# A minibinder against a lipocalin-like domain

The binder covered a surface of strands and loops on a lipocalin-like domain-containing protein from Enterobacterales. Tyrosine and tryptophan rings rose from the target's strands, phenylalanines projected from its loops, and lysines were scattered among them. The starting design, a 92-residue minibinder, met this surface with a helix, several strands and their adjoining loops.

Target sequence: MQYRKAGMARMVLLALALVLAGCKDKGEAFVGHWVQVKVKEGKKASSLDIELDDGVFHINYKWHTVFTATEFDETLREKKIEAKAESNNVLTVITKFNQTMRLSGDIISFDNKEFKKVN

Starting binder: GLDELLRELEELSKRDIITEEDLERLRRISKELDEIGDVRTFEDDGELTVILEIPAEDVSEEGREIIRRIGVEYESNGNYYVVDIKFPLKIQ

A model of the two together, with the target as the first chain:
């Protein structure tokens, strides 16, 4: 009895964990910090910071303009974007343009650029 | 080339209604321009913004005139044009 009760409690806890994992929001694999790969020579990598809150993905898209250091030294630009998951591997920006972000393996494809997760 | 892509952007900027086919054309143009320079695309407040960064040496005189007509703002640092183009998204 003590054996079976202890083993059943662990199996129930494992089953609950599996159910909760299986019921998580679509697209959770997008969450994180991503840095552009295959960057053209002379350009700085762009980045995506992706957070999920209550079914909405909040994406901070950062890049460096090609303006070089002058008296206007600020080259960093950023844009905040909101998206929803169409699937575990596709986000669609909540706009009329319906821009998409696709995860394939460990690569995000977005805005004609590819990004890999950092850390 | 670049002049043809800029002409296509200008044609699209004159559209009253953006169809799904027009959006697909814009996606293709953006991909081709990103091979020449660097392109960012996002929608804000019912407008589609295209930020284009292209080497100034690749821009012909005709290309400069097109940029002046379609760019909401543009700058040059001697080596690049940085152009903001806005497409009002109109809904039927």
């Amino acid at each position: 009895m003590q054996y079976r009760k202890a083993g059943m409690a662990r199996m129930v806890l494992l089953a609950l964990a599996l159910v909760l994992a299986g019921c998580k929001d679509k697209g959770e694999a997008f969450v994180g910090h991503w840095v552009q790969v295959k960057v053209k020579e002379g350009k700085k990598a762009s980045s995506l910071d992706i957070e999920l809150d209550d079914g909405v993905f909040h994406i901070n898209y950062k890049w460096h303009t090609v303006f070089t250091a002058t008296e206007f030294d600020e080259t960093l630009r950023e844009k905040k974007i909101e998206a929803k998951a169409e699937s575990n591997n596709v986000l669609t920006v909540i706009t009329k343009f319906n821009q998409t972000m696709r995860l394939s393996g460990d690569i995000i494809s977005f805005d004609n650029k590819e990004f890999k997760k950092v850390n | 080339g670049l002049d043809e892509l800029l002409r296509e952007l200008e044609e699209l900027s004159k559209r009253d209604i953006i169809t799904e086919e027009d959006l697909e054309r814009l996606r293709r143009i953006s991909k081709e321009l990103d091979e020449i320079g660097d392109v960012r695309t996002f929608e804000d407040d019912g407008e589609l913004t295209v930020i284009l960064e292209i080497p100034a040496e690749d821009v012909s005189e005709e290309g400069r005139e097109i940029i002046r007509r379609i760019g909401v703002e543009y700058e040059s640092n001697g080596n690049y044009y940085v152009v903001d183009i806005k497409f009002p998204l109109k809904i039927q």

All structures and binding outcomes described here were computational estimates, and none was measured. Each round made replacements in the current lead, the best binder design up to that point.

## The target loops around Val66 and Phe97

The first round, Ser30→Ala/Leu89→Ile/Lys90→Glu, was predicted to be tolerated, with about no change in binding. Binder Leu89 had only grazed target Phe97, whereas the branched isoleucine rested against target Lys96. Binder position 30 stayed at the fringe of target Asn112, and position 90 had no lasting contact with either charge. Although binder Thr41 gained a hydrogen bond to target Asp111, the starting design remained the current lead.

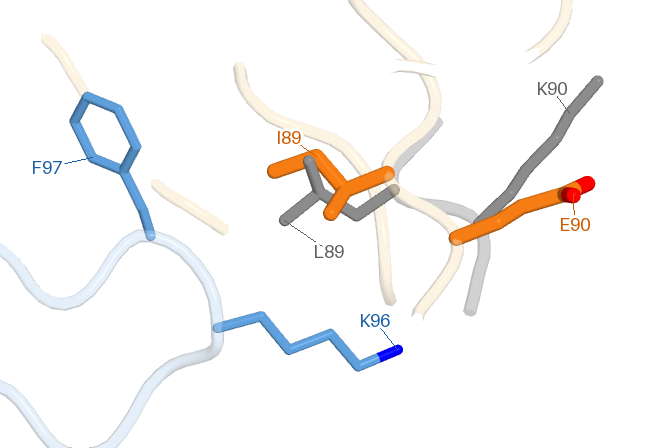
Leu89→Ile/Lys90→Glu is shown with target Lys96 and Phe97, with old side chains in gray, new ones in orange and target residues in blue. The close-ups each come from a single predicted structure, whose polar contacts are dashed; the text goes by what most predictions agree on, which may be fewer bonds.

Arg27→Ser/Asp44→Gln/Glu53→Leu brought a large predicted loss. Binder Arg27 had hydrogen-bonded to the backbone of target Phe97, Asp44 had formed a salt bridge with target Lys79, and Glu53 had hydrogen-bonded to target Thr65. Shortening the first and neutralizing the others probably sacrificed these links, but the variant could not be placed reliably on the target.

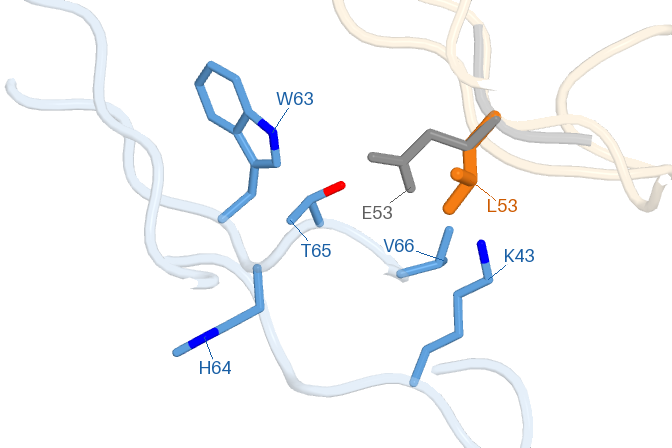
Glu53→Leu is overlaid on the earlier pose beside target Lys43, Thr65 and Val66.

For Asp16→Glu/Leu23→Val/Tyr80→Trp/Val83→Ala, the predicted effect was positive, and all four were carried forward. Binder Tyr80 had leaned on target Val66, and the larger tryptophan also reached target Lys43, whose long hydrocarbon stem can suit an indole ring. Binder Val23 retained the contact with target Phe97, while positions 16 and 83 had no steady partners. Tryptophan was a plausible source of the gain, though its effect was not isolated.

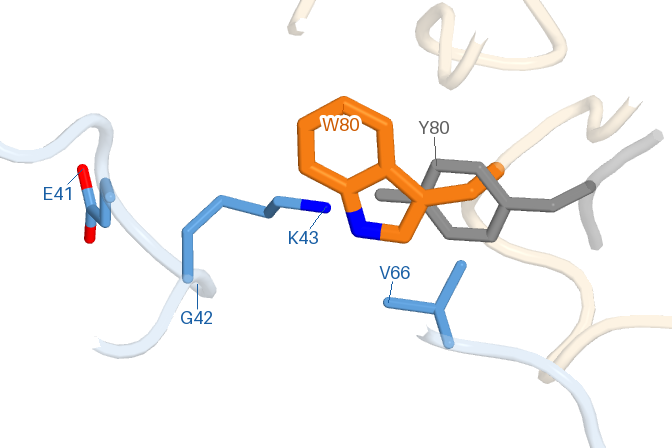
Tyr80→Trp is shown with target Glu41, Gly42, Lys43 and Val66.

## The binder's strands and flanking loops

Arg40→Pro/Leu48→Glu/Asn77→Tyr was predicted to be severely damaging. Binder Arg40 had hydrogen-bonded to target Ser46 and Tyr61 and lain against target Trp63, while binder Leu48 had met target Phe97. Binder Asn77 had been peripheral. No dependable complex emerged, perhaps because proline disturbed the strand or because glutamate put a charge beside a hydrophobic ring.

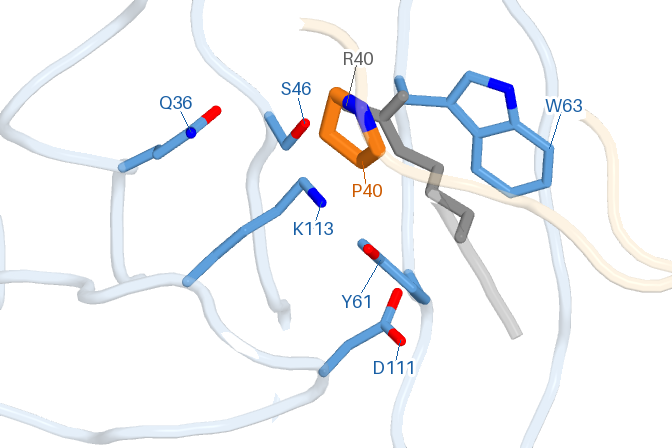
Arg40→Pro is overlaid on the earlier pose among target Ser46, Tyr61, Trp63 and Lys113.

With Ser30→Thr/Glu43→Thr/Asn77→Tyr/Trp80→Ile, the design was predicted to bind far worse, and its placement was uncertain. Binder Glu43 had hydrogen-bonded to target Thr95 and the backbone of target Lys96 and Phe97. Threonine was probably too short to engage that loop in the same way, and isoleucine offered less surface than binder Trp80, but their shares of the loss could not be separated.

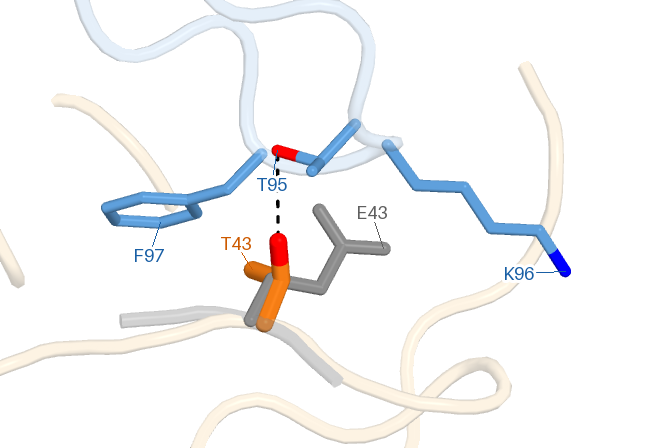
Glu43→Thr is shown with target Thr95, Lys96 and Phe97.

The predicted effect of Lys31→His/Gly37→Gln/Trp80→Met was strongly negative. Binder His31 added a hydrogen bond to target Asn112, and Gln37 made a backbone hydrogen bond with target Lys40. Methionine, however, only brushed target Lys43 and Val66. The new polar links apparently could not make up for losing the broad ring, although replacing a flexible loop glycine may have had its own cost.

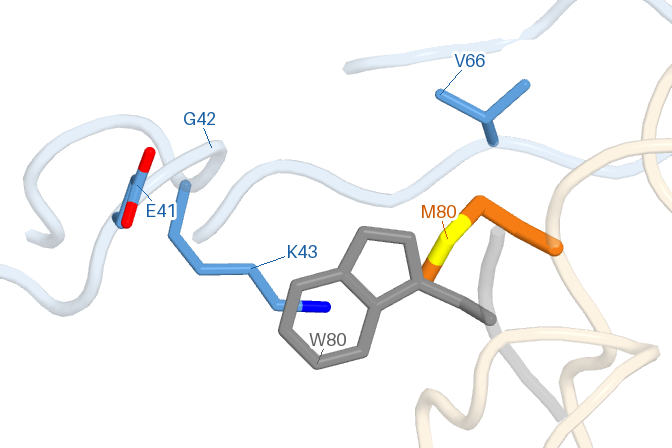
Trp80→Met is shown with target Glu41, Gly42, Lys43 and Val66.

Ile91→Asp, made alone, yielded a predicted gain and entered the current lead. The binder's isoleucine had lain against target Lys96, whereas aspartate held no steady contact in this model, and some contacts elsewhere disappeared. The contacts therefore did not explain the gain, though a negative charge near that lysine may have helped.

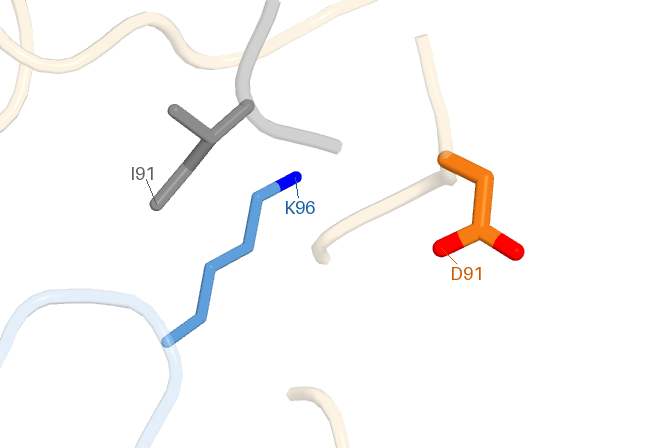
Ile91→Asp is shown with target Lys96, the old binder overlaid on the new pose.

Glu20→Trp/Glu43→Leu/Asp44→Trp/Glu53→Leu produced a large predicted loss. Binder Glu20 had touched target Phe97, Glu43 had bonded to the same loop, and Asp44 and Glu53 had paired with target Lys79 and Lys43, respectively. Hydrophobic side chains could not supply the carboxylates' hydrogen bonds or salt bridges, which may explain why no convincing bound arrangement was found.

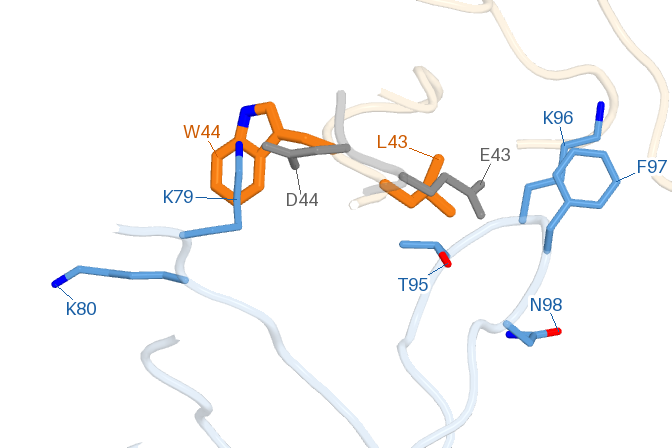
Glu43→Leu/Asp44→Trp is overlaid on the earlier pose near target Lys79, Thr95, Lys96 and Phe97.

## The target strands at Tyr61 and Trp63

The single replacement Arg40→Ile was predicted to be highly damaging. Isoleucine still lay against target Tyr61 and Trp63, but the arginine's hydrogen bonds to target Ser46 and Tyr61 were gone, as was its contact with target Lys113. A new salt bridge between binder Asp91 and target Lys96 did not compensate. Hydrophobic contact alone seemed insufficient at this position.

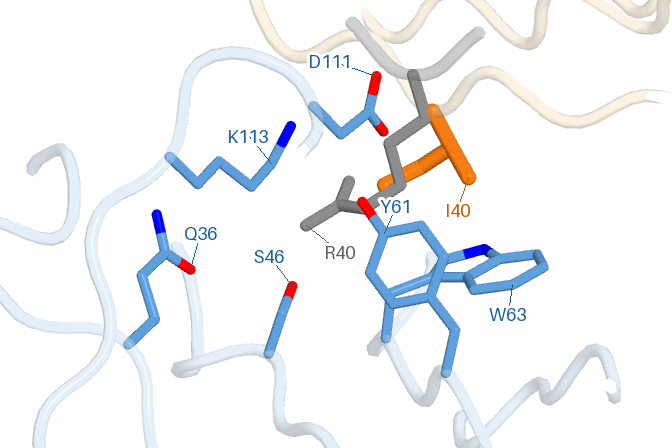
Arg40→Ile is shown among target Ser46, Tyr61, Trp63 and Lys113.

Arg40→Asp, a charge reversal, had a strongly negative predicted effect. Aspartate formed a salt bridge with target Lys113 but sat near the like charge of target Asp111, and it lost the arginine's hydrogen bonds and aromatic contact. The binder shifted, and its Asp34 and Asp38 gave up their own bridges to target Lys113. Arginine's reach and hydrogen bonding thus appeared to outweigh any repulsion from that lysine.

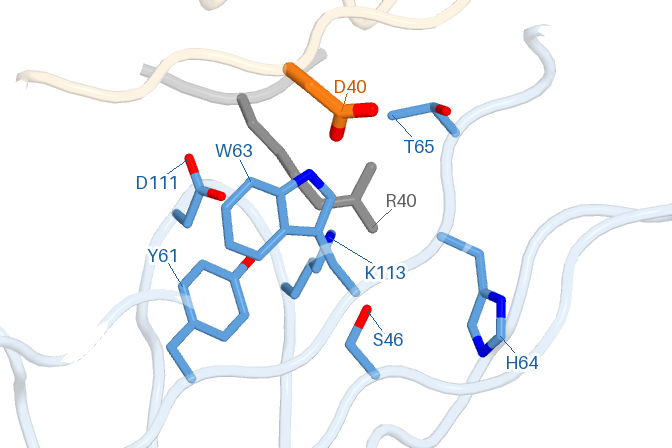
Arg40→Asp is shown with target Ser46, Tyr61, Trp63, Asp111 and Lys113.

The Arg27→Lys/Phe42→Arg/Glu53→Tyr/Asn77→Asp variant was predicted to bind far worse and could not be positioned with confidence. Binder Phe42 had nestled against target Tyr61, Trp63 and Lys79, so arginine would have traded an aromatic ring for a positive charge beside a lysine. Removing binder Glu53's charge, or disturbing the contacts of binder Arg27 and Asn77 with the target loops, could also have contributed.

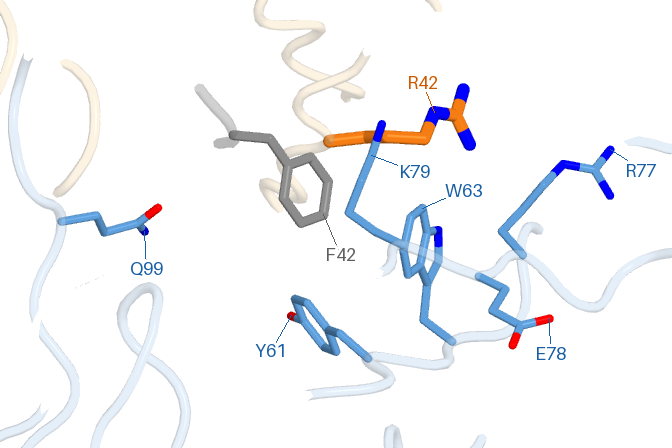
Phe42→Arg is overlaid on the earlier pose beside target Tyr61, Trp63 and Lys79.

## Target Lys43, Lys113 and the surrounding loops

Glu53→Gln/Glu75→Asn/Asn77→His led to a large predicted loss. Binder Gln53 hydrogen-bonded to the backbone of target His64, in place of glutamate's salt bridge to target Lys43 and hydrogen bond to target Thr65. Binder positions 75 and 77 also loosened their contact around target Thr68. The missing charge at position 53 was a likely contributor, since glutamine preserved the size of the side chain.

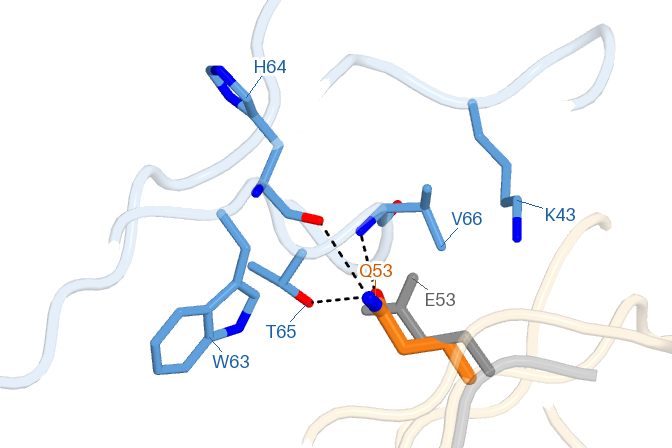
Glu53→Gln is shown with target Lys43, His64 and Thr65.

For Asp38→Pro/Glu75→Gln/Asn77→Ala, the predicted effect was sharply negative, with no trustworthy model of the complex. Binder Asp38 had bridged target Lys43 and Lys113. Proline removed that charge and may have distorted the start of the binder's strand, while alanine trimmed a side chain that had rested on target Thr68.

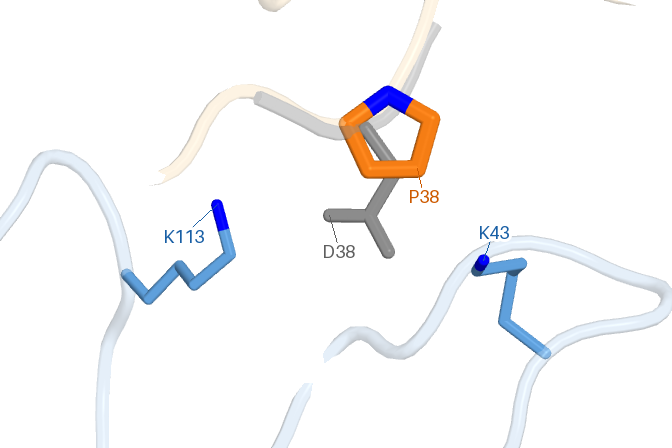
Asp38→Pro is overlaid on the earlier pose with target Lys43 and Lys113.

Glu24→Asn/Ser30→Ala/Leu89→Ile was predicted to be advantageous, and the variant became the current lead. Binder Ile89 touched both target Lys96 and Phe97, where leucine had met only the latter. Binder positions 24 and 30 gained no contacts, but Ile18, Arg27 and Arg40 settled against target Phe97, Gln99 and Tyr61, respectively. Ala30 and Ile89 had brought no predicted gain alongside Glu90 in the first round, so the difference may have come from the accompanying replacement or from the changes adopted since.

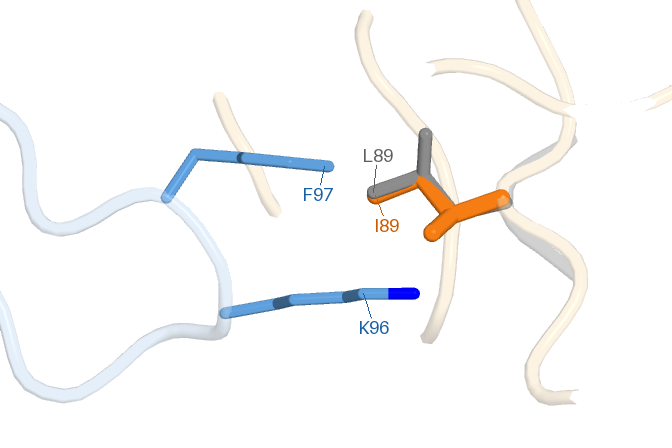
Leu89→Ile is shown with target Lys96 and Phe97.

Arg40→Glu/Thr41→Asn/Trp80→Gln was predicted to be very damaging, and the binding geometry was left unresolved. Binder Thr41 had hydrogen-bonded to target Asp111, next to Arg40's links to target Ser46 and Tyr61. The loss was consistent with the earlier arginine replacements, although changing the threonine or removing the indole beside target Lys43 and Val66 may have added to it.

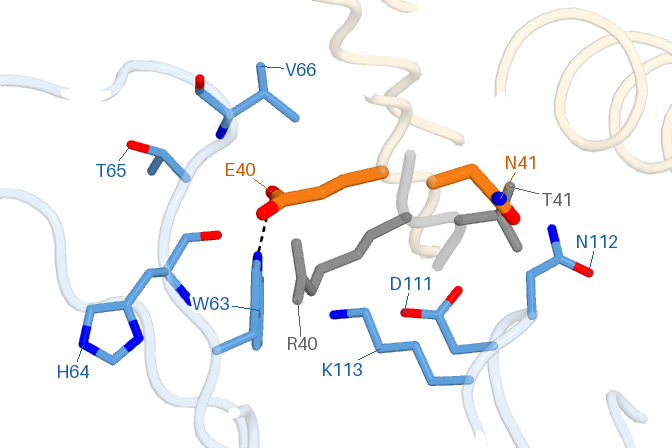
Arg40→Glu/Thr41→Asn is shown with target Trp63, Asp111, Asn112 and Lys113.

Thr19→Val/Asp38→Tyr/Glu43→Gln/Trp80→Tyr gave a large predicted loss and no reliable placement. Binder Thr19 had only skimmed target Phe97, and Tyr80 had been accommodated in the starting design. Suspicion therefore fell mainly on the loss of the binder's acids, Asp38 facing target Lys43 and Lys113 and Glu43 facing the target's Thr95 loop, though neither was tested alone.

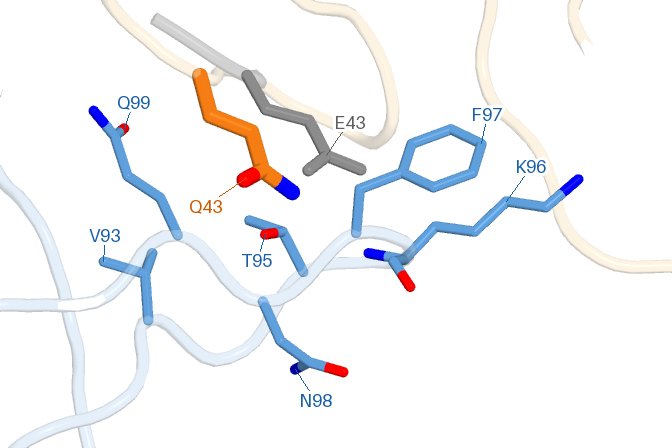
Glu43→Gln is overlaid on the earlier pose beside target Thr95, Lys96 and Phe97.

## The interface as a whole

The best design came from the fourteenth round and was predicted to bind far better than the start, with a confidently modelled interface. It carried Asp16→Glu/Leu23→Val/Glu24→Asn/Ser30→Ala/Tyr80→Trp/Val83→Ala/Leu89→Ile/Ile91→Asp.

Final binder: GLDELLRELEELSKREIITEEDVNRLRRIAKELDEIGDVRTFEDDGELTVILEIPAEDVSEEGREIIRRIGVEYESNGNWYVADIKFPIKDQ

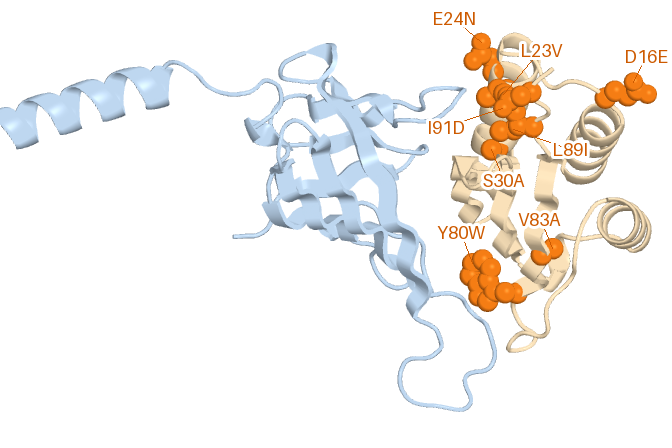
The whole final complex is shown with the target in pale blue, the binder in pale orange and the side chains that differ from the start as orange spheres.

The predictions favored a binder that kept its first strand intact. The clearest case was Arg40, which both lay against target Tyr61 and Trp63 and hydrogen-bonded to target Ser46 and Tyr61. Grouped replacements also supported keeping the binder's aromatic Phe42, its Thr41 opposite target Asp111, its Glu43 at the target's Thr95 loop, and acids at positions 38, 44 and 53 facing target lysines.

Around that core, the favored binder placed Trp80 against target Lys43 and Val66, aliphatic residues at positions 23 and 89 against target Phe97, and Asp91 near target Lys96, with which it formed a salt bridge in the final model. Only Asp91 was shown to give a predicted gain on its own. The predictions argued against replacing Arg40, and against combinations that put proline in the first strand, shrank Trp80, or exchanged the interface acids for neutral or hydrophobic side chains.